Designing a nanobody against an SCP2 domain protein

The target is an SCP2 sterol-binding domain-containing protein from an Alphaproteobacteria bacterium. Its site is a mostly helical surface of nonpolar side chains, with an aspartate and a lysine among them.

Target sequence: MYSVGMSLEDLQQKIMTKLSLAPPLGAKIKFDCGEDGLILLDGTGPAPVFSTGAAAEAEADTTMHCTAETLRGIAAGTTDPTLAYMTGSLRIEGSLGYALKLAGILGD

Starting nanobody: DVQLQESGGGLVQAGGSLRLSCAASGSISSFLAVGWWRQAPGKEREFVARILYGRSRLLADSVKGRFTISIDSAENTLALQMNRLKPEDTAVYYCFAIDDELYWGQGTQVTVSS

Here is the predicted structure of the unmutated complex.
Amino acid sequence: MYSVGMSLEDLQQKIMTKLSLAPPLGAKIKFDCGEDGLILLDGTGPAPVFSTGAAAEAEADTTMHCTAETLRGIAAGTTDPTLAYMTGSLRIEGSLGYALKLAGILGD
Amino acid sequence: DVQLQESGGGLVQAGGSLRLSCAASGSISSFLAVGWWRQAPGKEREFVARILYGRSRLLADSVKGRFTISIDSAENTLALQMNRLKPEDTAVYYCFAIDDELYWGQGTQVTVSS
């Protein structure tokens, strides 16, 4: 069977919950998990807005490239985002600040 | 451009202590992450410790309970307090900092004699 970890839908829900408890992110972040999907998080407003499919191709302040497994590990707190970035498991285009800010919120 | 400078390395006997410092050309507390890696001769670099957003600390299992990482805002330095040092802690210790990019210091040698 496939992964029994957090699905991308579950990840979106966790992001929503965590962001509602934190100061506004102030940025658009794109999650590029290759074949596992592309998600755009618009965190510039009072509440986060998620987009998938063609709408997720809009420009973002930061794009996080990693496997879905790595992203789930970051969200669950089992993968340190700083180490993932430094070792290449997480590639970040654009703002490192917003990417690590989000990853820190998720790993709370 | 960010400049990082380590200091405090040297020769110490096993069981001893050293305190490393890393000075930054900018405000050390403004970085997203700061920390330390080390590299022993003939080995790959090894993560030691980091602080994320000035408050979230992570230390490698091999140094937990012996090393402490902190920011000294008054001196504008990142510190690594190393206690109960072992010969296997012998390495060049590199400071790093992350804001829009990853920056590295030049390294400081720590040698622990048996």
């Amino acid at each position: 069977m496939y992964s029994v970890g957090m699905s991308l839908e579950d990840l979106q829900q966790k992001i929503m919950t965590k962001l509602s408890l934190a100061p506004p992110l102030g940025a658009k972040i794109k999650f590029d998990c290759g074949e596992d999907g592309l998600i755009l998080l618009d965190g510039t407003g009072p509440a986060p807005v998620f987009s998938t499919g063609a709408a997720a191709e809009a420009e973002a302040d930061t794009t996080m490239h990693c496997t879905a497994e790595t992203l789930r590990g970051i969200a669950a707190g089992t993968t340190d985002p700083t180490l993932a970035y430094m070792t290449g498991s997480l590639r970040i285009e654009g703002s490192l600040g917003y990417a690590l800010k989000l990853a820190g919120i998720l790993g709370d | 451009d960010v400049q990082l400078q380590e200091s405090g390395g040297g020769l110490v006997q096993a069981g001893g202590s050293l305190r490393l410092s890393c000075a930054a050309s900018g405000s050390i507390s403004s970085f997203l992450a700061v920390g330390w890696w080390r590299q022993a001769p003939g080995k790959e670099r090894e993560f030691v410790a980091r602080i994320l957003y000035g408050r979230s600390r992570l230390l490698a299992d091999s140094v937990k309970g012996r090393f402490t990482i902190s920011i000294d805002s008054a001196e504008n330095t990142l510190a690594l307090q190393m206690n109960r040092l072992k010969p296997e802690d012998t390495a060049v210790y590199y400071c790093f900092a992350i804001d829009d990019e990853l920056y590295w210091g030049q390294g400081t040698q720590v040698t622990v004699s048996s």

All structures and binding effects described here come from computation, not experiment. Residues are numbered sequentially along each chain, not by an antibody scheme.

At the start, binder L32 and Y53 lie against target G97 and L100, binder R50 pairs with target D80, and CDR3 and framework residues gather around target M86. Each trial mutates the reference, meaning the best design so far.

Trial 1. What do F31L, V34T and Y53F do together?

Prediction: Computed binding goes up, and this design becomes the reference. In CDR2, F53 still rests on target L100 and K101 but gives up the tyrosine's hydrogen bonds to the backbone of target G97 and K101, so those bonds appear dispensable. CDR1 positions 31 and 34 make no lasting target contact before or after. No single mutation can be credited.

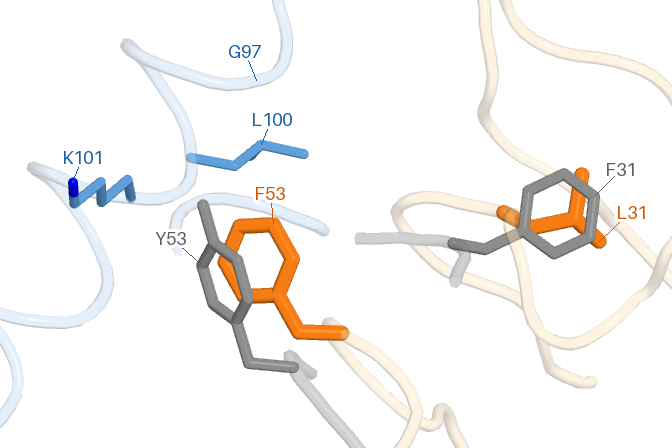
Y53F and F31L with target G97, L100 and K101, showing old side chains in gray, new ones in orange and target residues in blue. These views use one predicted model apiece and draw its polar contacts as dashes; only those that persist from model to model count as bonds in the text.

Trial 2. How does A33M with I98G fare?

Prediction: The pair ranks worse and is dropped. In CDR1, M33 presses on target T82 and L100, where alanine only grazed T82. In CDR3, however, glycine loses the isoleucine's packing against target Y85 and M86, and binder L102 also leaves M86. These losses may outweigh the gains, which include a hydrogen bond from binder R50 to target T82.

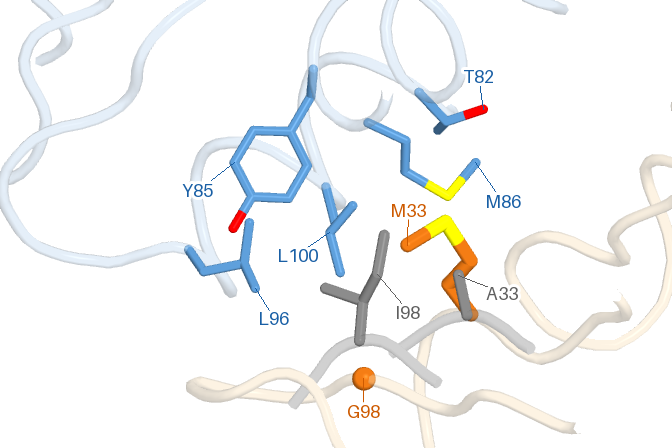
I98G and A33M with target T82, Y85, M86, L96 and L100.

Trial 3. What follows from D100T in CDR3?

Prediction: Computed binding is about unchanged, and the reference stays. Aspartate and threonine both just brush target L96, which suggests that the charge here matters little.

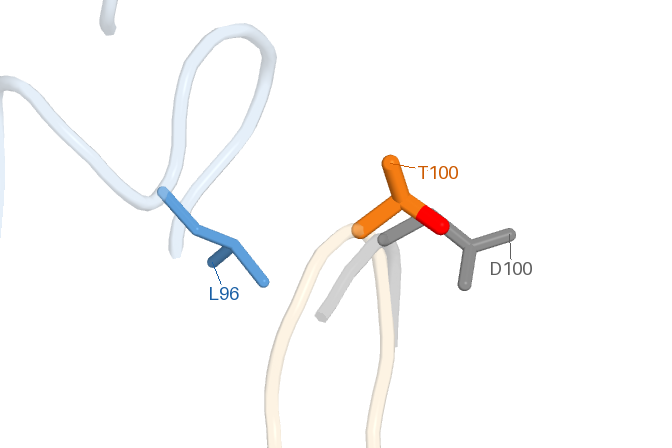
D100T beside target L96.

Trial 4. What about the neighboring mutation, E101M?

Prediction: It ranks level with the reference and is not kept. Methionine, like glutamate, only skims target Y85 and L96. A more hydrophobic side chain probably offers little unless it becomes buried.

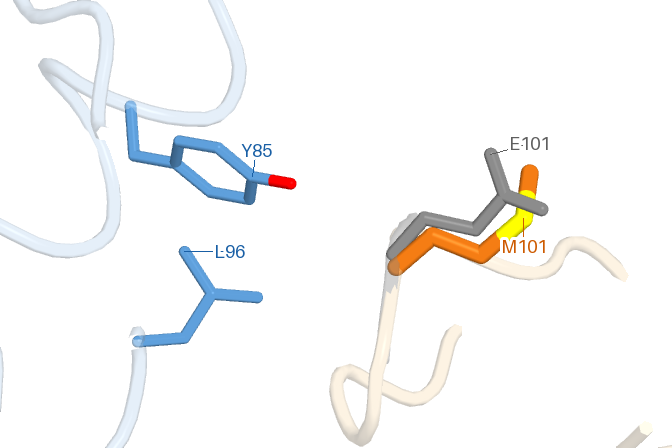
E101M beside target Y85 and L96.

Trial 5. How do I98V and L102I in CDR3 compare with the reference?

Prediction: They make little difference by the score, so neither is adopted. The shorter V98 keeps target Y85 but loses M86, while I102 holds target M86 and adds Y85. One position may make up for the other.

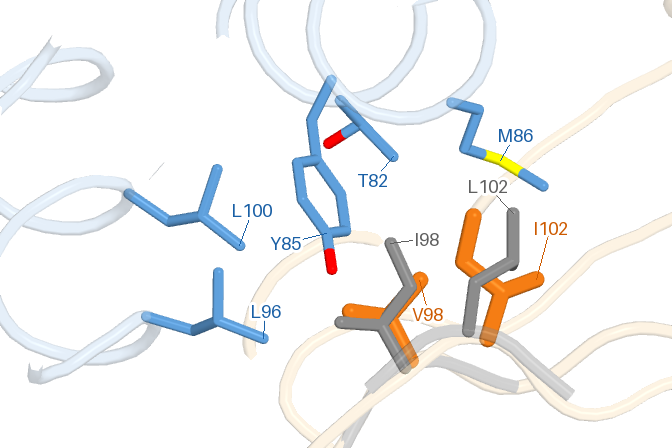
I98V and L102I with target T82, Y85, M86, L96 and L100.

Trial 6. What is the effect of F96Y with D100G?

Prediction: Predicted binding is weaker, and the reference stands. In CDR3, Y96 meets target M86 as phenylalanine did, and G100 stays at the fringe, near target Y85 and L96. Binder R50 loses its packing on target T82. A hydroxyl in nonpolar surroundings or a more flexible loop could be responsible, but the trial cannot separate them.

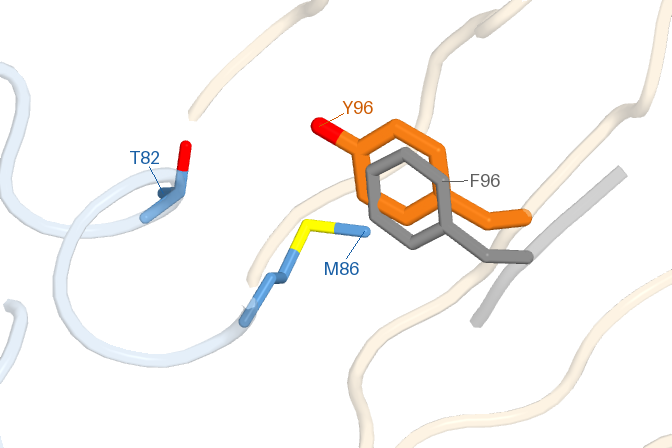
F96Y with target T82 and M86.

Trial 7. What happens with L32F and R50I?

Prediction: This is a far poorer predicted binder, and it is discarded. In the reference, L32 of CDR1 fits against target L96, G97 and L100, while R50 of CDR2 forms a salt bridge with target D80 and leans on T82. The variant cannot be placed reliably, so its contacts are unknown. The lost charge and crowding by the ring are both plausible causes.

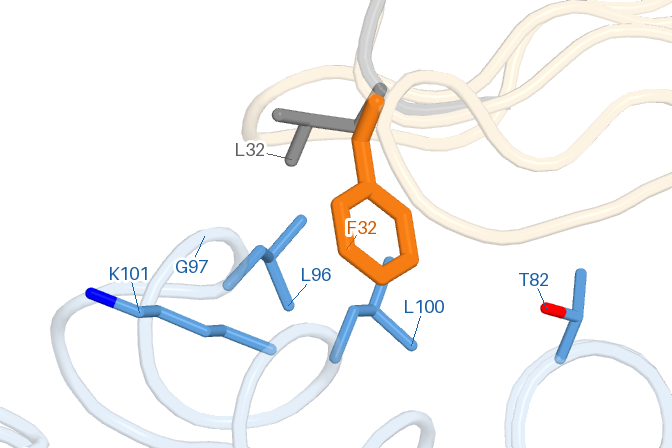
L32F, laid onto the earlier design's pose, with target T82, L96, G97, L100 and K101.

Trial 8. Where do F53Y and F96W leave the design?

Prediction: It is inferior by the score and is set aside. Y53 keeps its packing and adds a hydrogen bond to the backbone of target K101, and W96 reaches target T82 as well as M86. Meanwhile, binder R50 loses target T82 and binder I98 loses target M86. The bulky tryptophan may displace its neighbors, though its effect is not isolated.

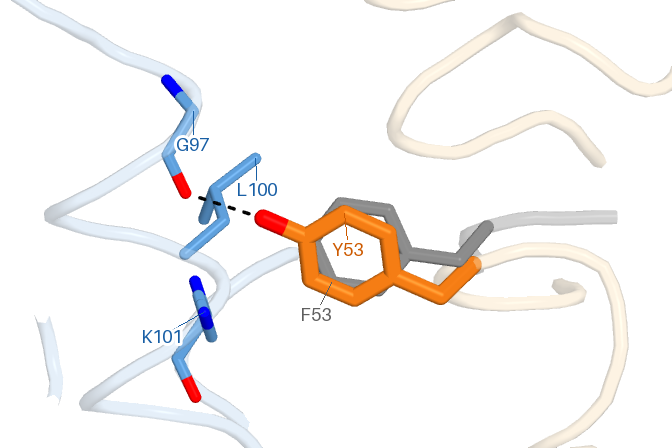
F53Y with target G97, L100 and K101.

Trial 9. How does L52N with D99M rank?

Prediction: It ranks about the same, leaving the reference in place. In CDR2, position 52 exchanges packing on target L100 for a hydrogen bond to target T82, possibly an even trade. CDR3 position 99 hardly reaches target L96 with either side chain.

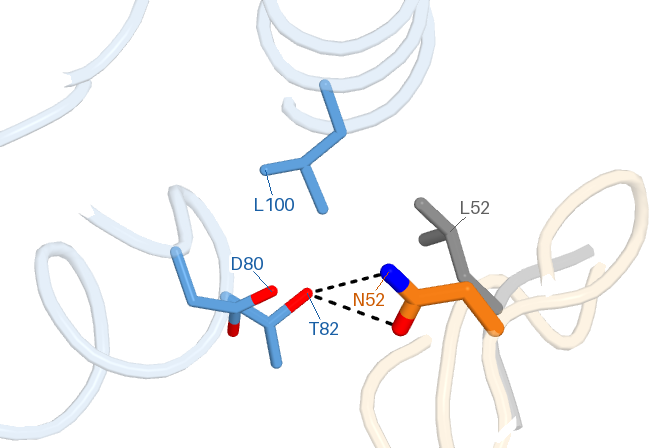
L52N with target D80, T82 and L100.

Trial 10. What does L52F do alone?

Prediction: Predicted binding is stronger, and F52 joins the reference. The ring retains the leucine's contact with target L100 and extends to target P81 and G104, while binder F96 gains target T82. Phenylalanine seems to fill space that leucine leaves open, helped by target G104 having no side chain in the way.

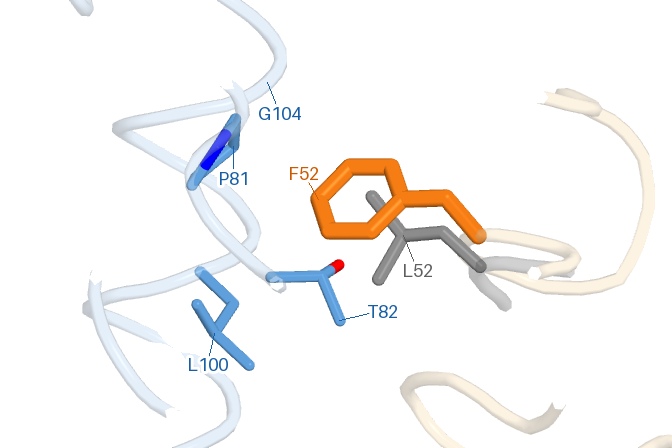
L52F with target P81, T82, L100 and G104.

Trial 11. How does L32M in CDR1 fare?

Prediction: Computed binding goes down, so L32 stays. Methionine keeps target G97 and L100 but loses target L96, although binder I98 picks that residue up. Branched leucine probably fits this spot more closely than a flexible, unbranched chain.

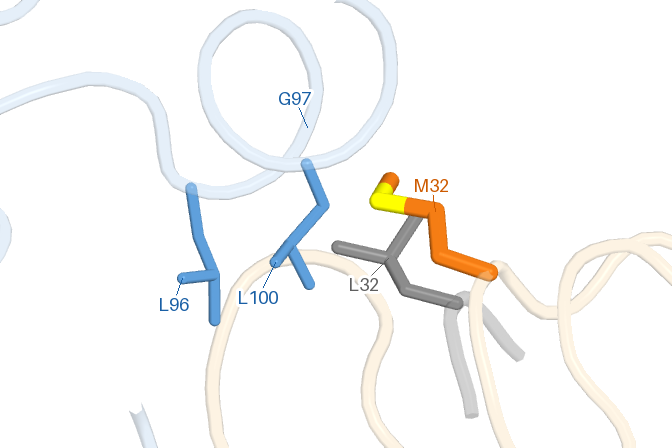
L32M with target L96, G97 and L100.

Trial 12. What comes of R50A in CDR2?

Prediction: The design ranks far worse, and R50 is retained. Alanine can neither form the arginine's salt bridge with target D80 nor match its reach toward target T82, and no trustworthy model of the complex emerges. As a lone mutation, this points to R50 as an anchor, and its loss may also explain trial 7.

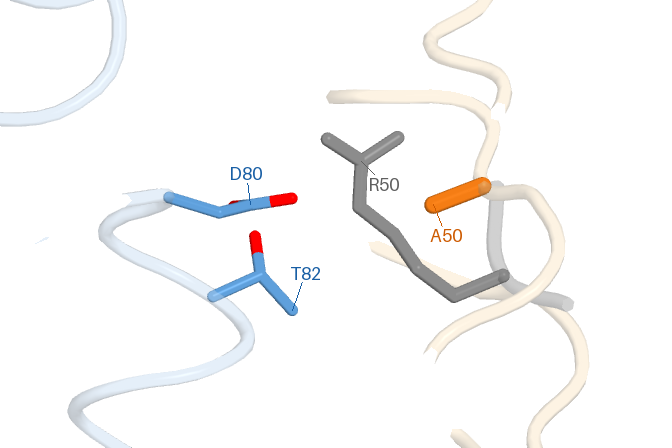
R50A with target D80 and T82.

Trial 13. What results from combining L32M, F53Y and D100V?

Prediction: Predicted binding is much weaker, and none of them is carried forward. M32 again loses target L96. Y53 only grazes target G97, L100 and K101, whereas phenylalanine packed against the latter two, and binder position 100 remains peripheral. The drop exceeds that of L32M alone, so the loosened contact at 53 may add to it.

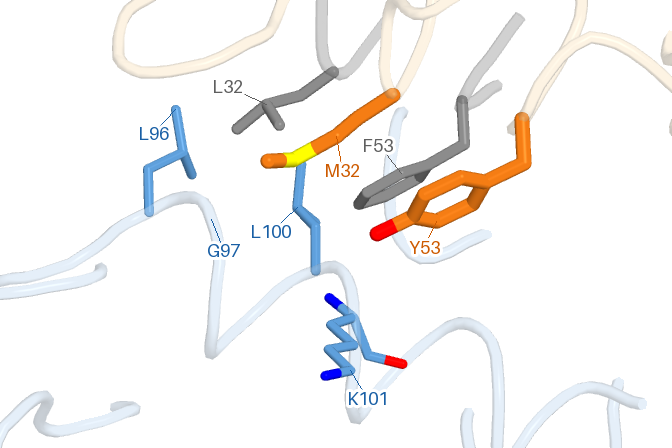
L32M and F53Y with target L96, G97, L100 and K101.

Trial 14. How does L102M in CDR3 compare?

Prediction: It is a poorer predicted binder, so the reference holds. Methionine keeps the leucine's contact with target M86 and adds Y85, and binder W37 gains target T87. The contacts do not explain the decline.

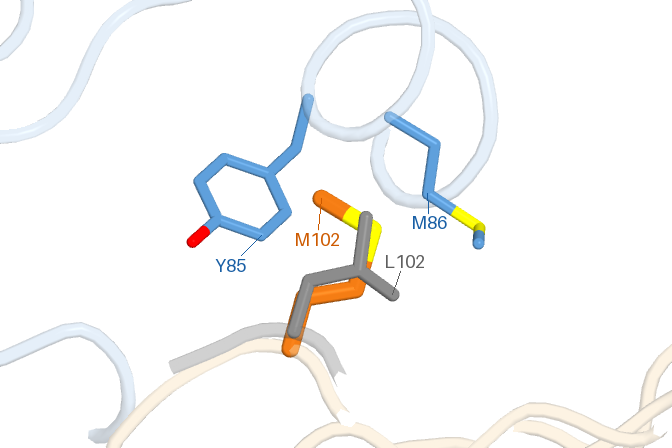
L102M with target Y85 and M86.

Trial 15. What do R55V and E101G do together?

Prediction: The design is superior by the score and becomes the reference. CDR2 position 55 has no stable target contact in either form, and CDR3 position 101 still only skims target Y85 and L96. The contacts reveal neither the cause nor which mutation matters.

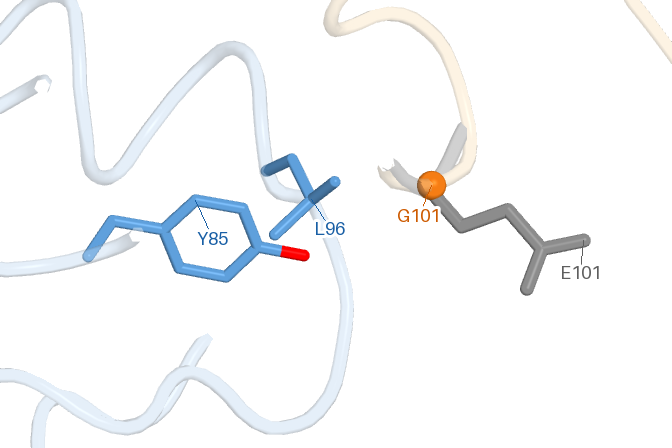
E101G beside target Y85 and L96.

Trial 16. What is the effect of R50Y, F52I and G101R?

Prediction: Computed binding goes down, and the reference is unchanged. Y50 packs against target D80, T82 and L83, but offers D80 a hydrogen bond in place of a salt bridge. I52 keeps target L100 and gains T82 while losing P81 and G104, and R101 stays at the margin. Binder W37, L58 and F96 also lose contacts, with target L83, D80 and T82 respectively. The missing charge pair and the lost ring at 52 are likely contributors.

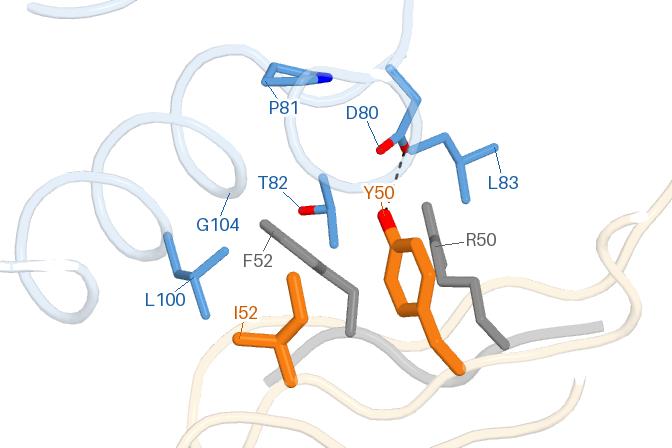
R50Y and F52I with target D80, P81, T82, L83, L100 and G104.

The best design overall comes from trial 15 and carries F31L, V34T, L52F, Y53F, R55V and E101G. It ranks far better than the start, and its interface is predicted with confidence.

Final nanobody: DVQLQESGGGLVQAGGSLRLSCAASGSISSLLATGWWRQAPGKEREFVARIFFGVSRLLADSVKGRFTISIDSAENTLALQMNRLKPEDTAVYYCFAIDDGLYWGQGTQVTVSS

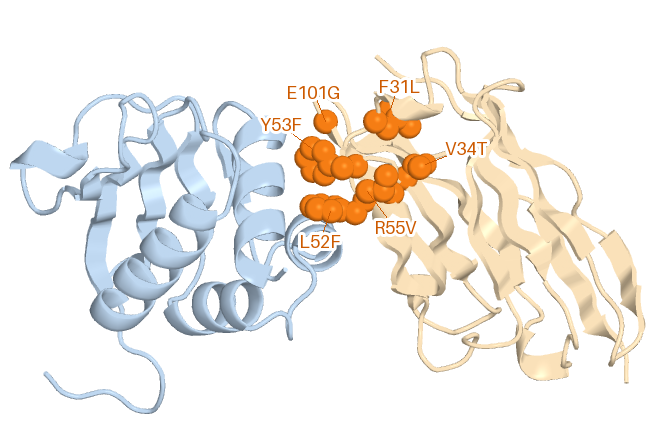
The whole final complex, with the target in pale blue, the binder in pale orange and side chains that differ from the start as orange spheres.

Against this target, the predictions favor a salt bridge amid well-fitted nonpolar packing. Binder position 50 wants arginine for target D80, with binder L58 alongside. Around target L100, they favor leucine at 32 and phenylalanine at 52, whose ring also reaches target P81 and G104. Phenylalanine seems preferable at 53, though it is never tested alone. Binder F96, I98 and L102, with framework W37, F47 and W104, supply aromatic and branched side chains to cover target T82, L83, Y85 and M86.

The predictions argue against replacing R50 and against methionine at 32 or 102. Less firmly, because these come with other mutations, they disfavor glycine at 98 and tyrosine or tryptophan at 96. Binder positions 99 to 101 tolerate several substitutions, and extra contacts or hydrogen bonds do not by themselves make a better predicted binder.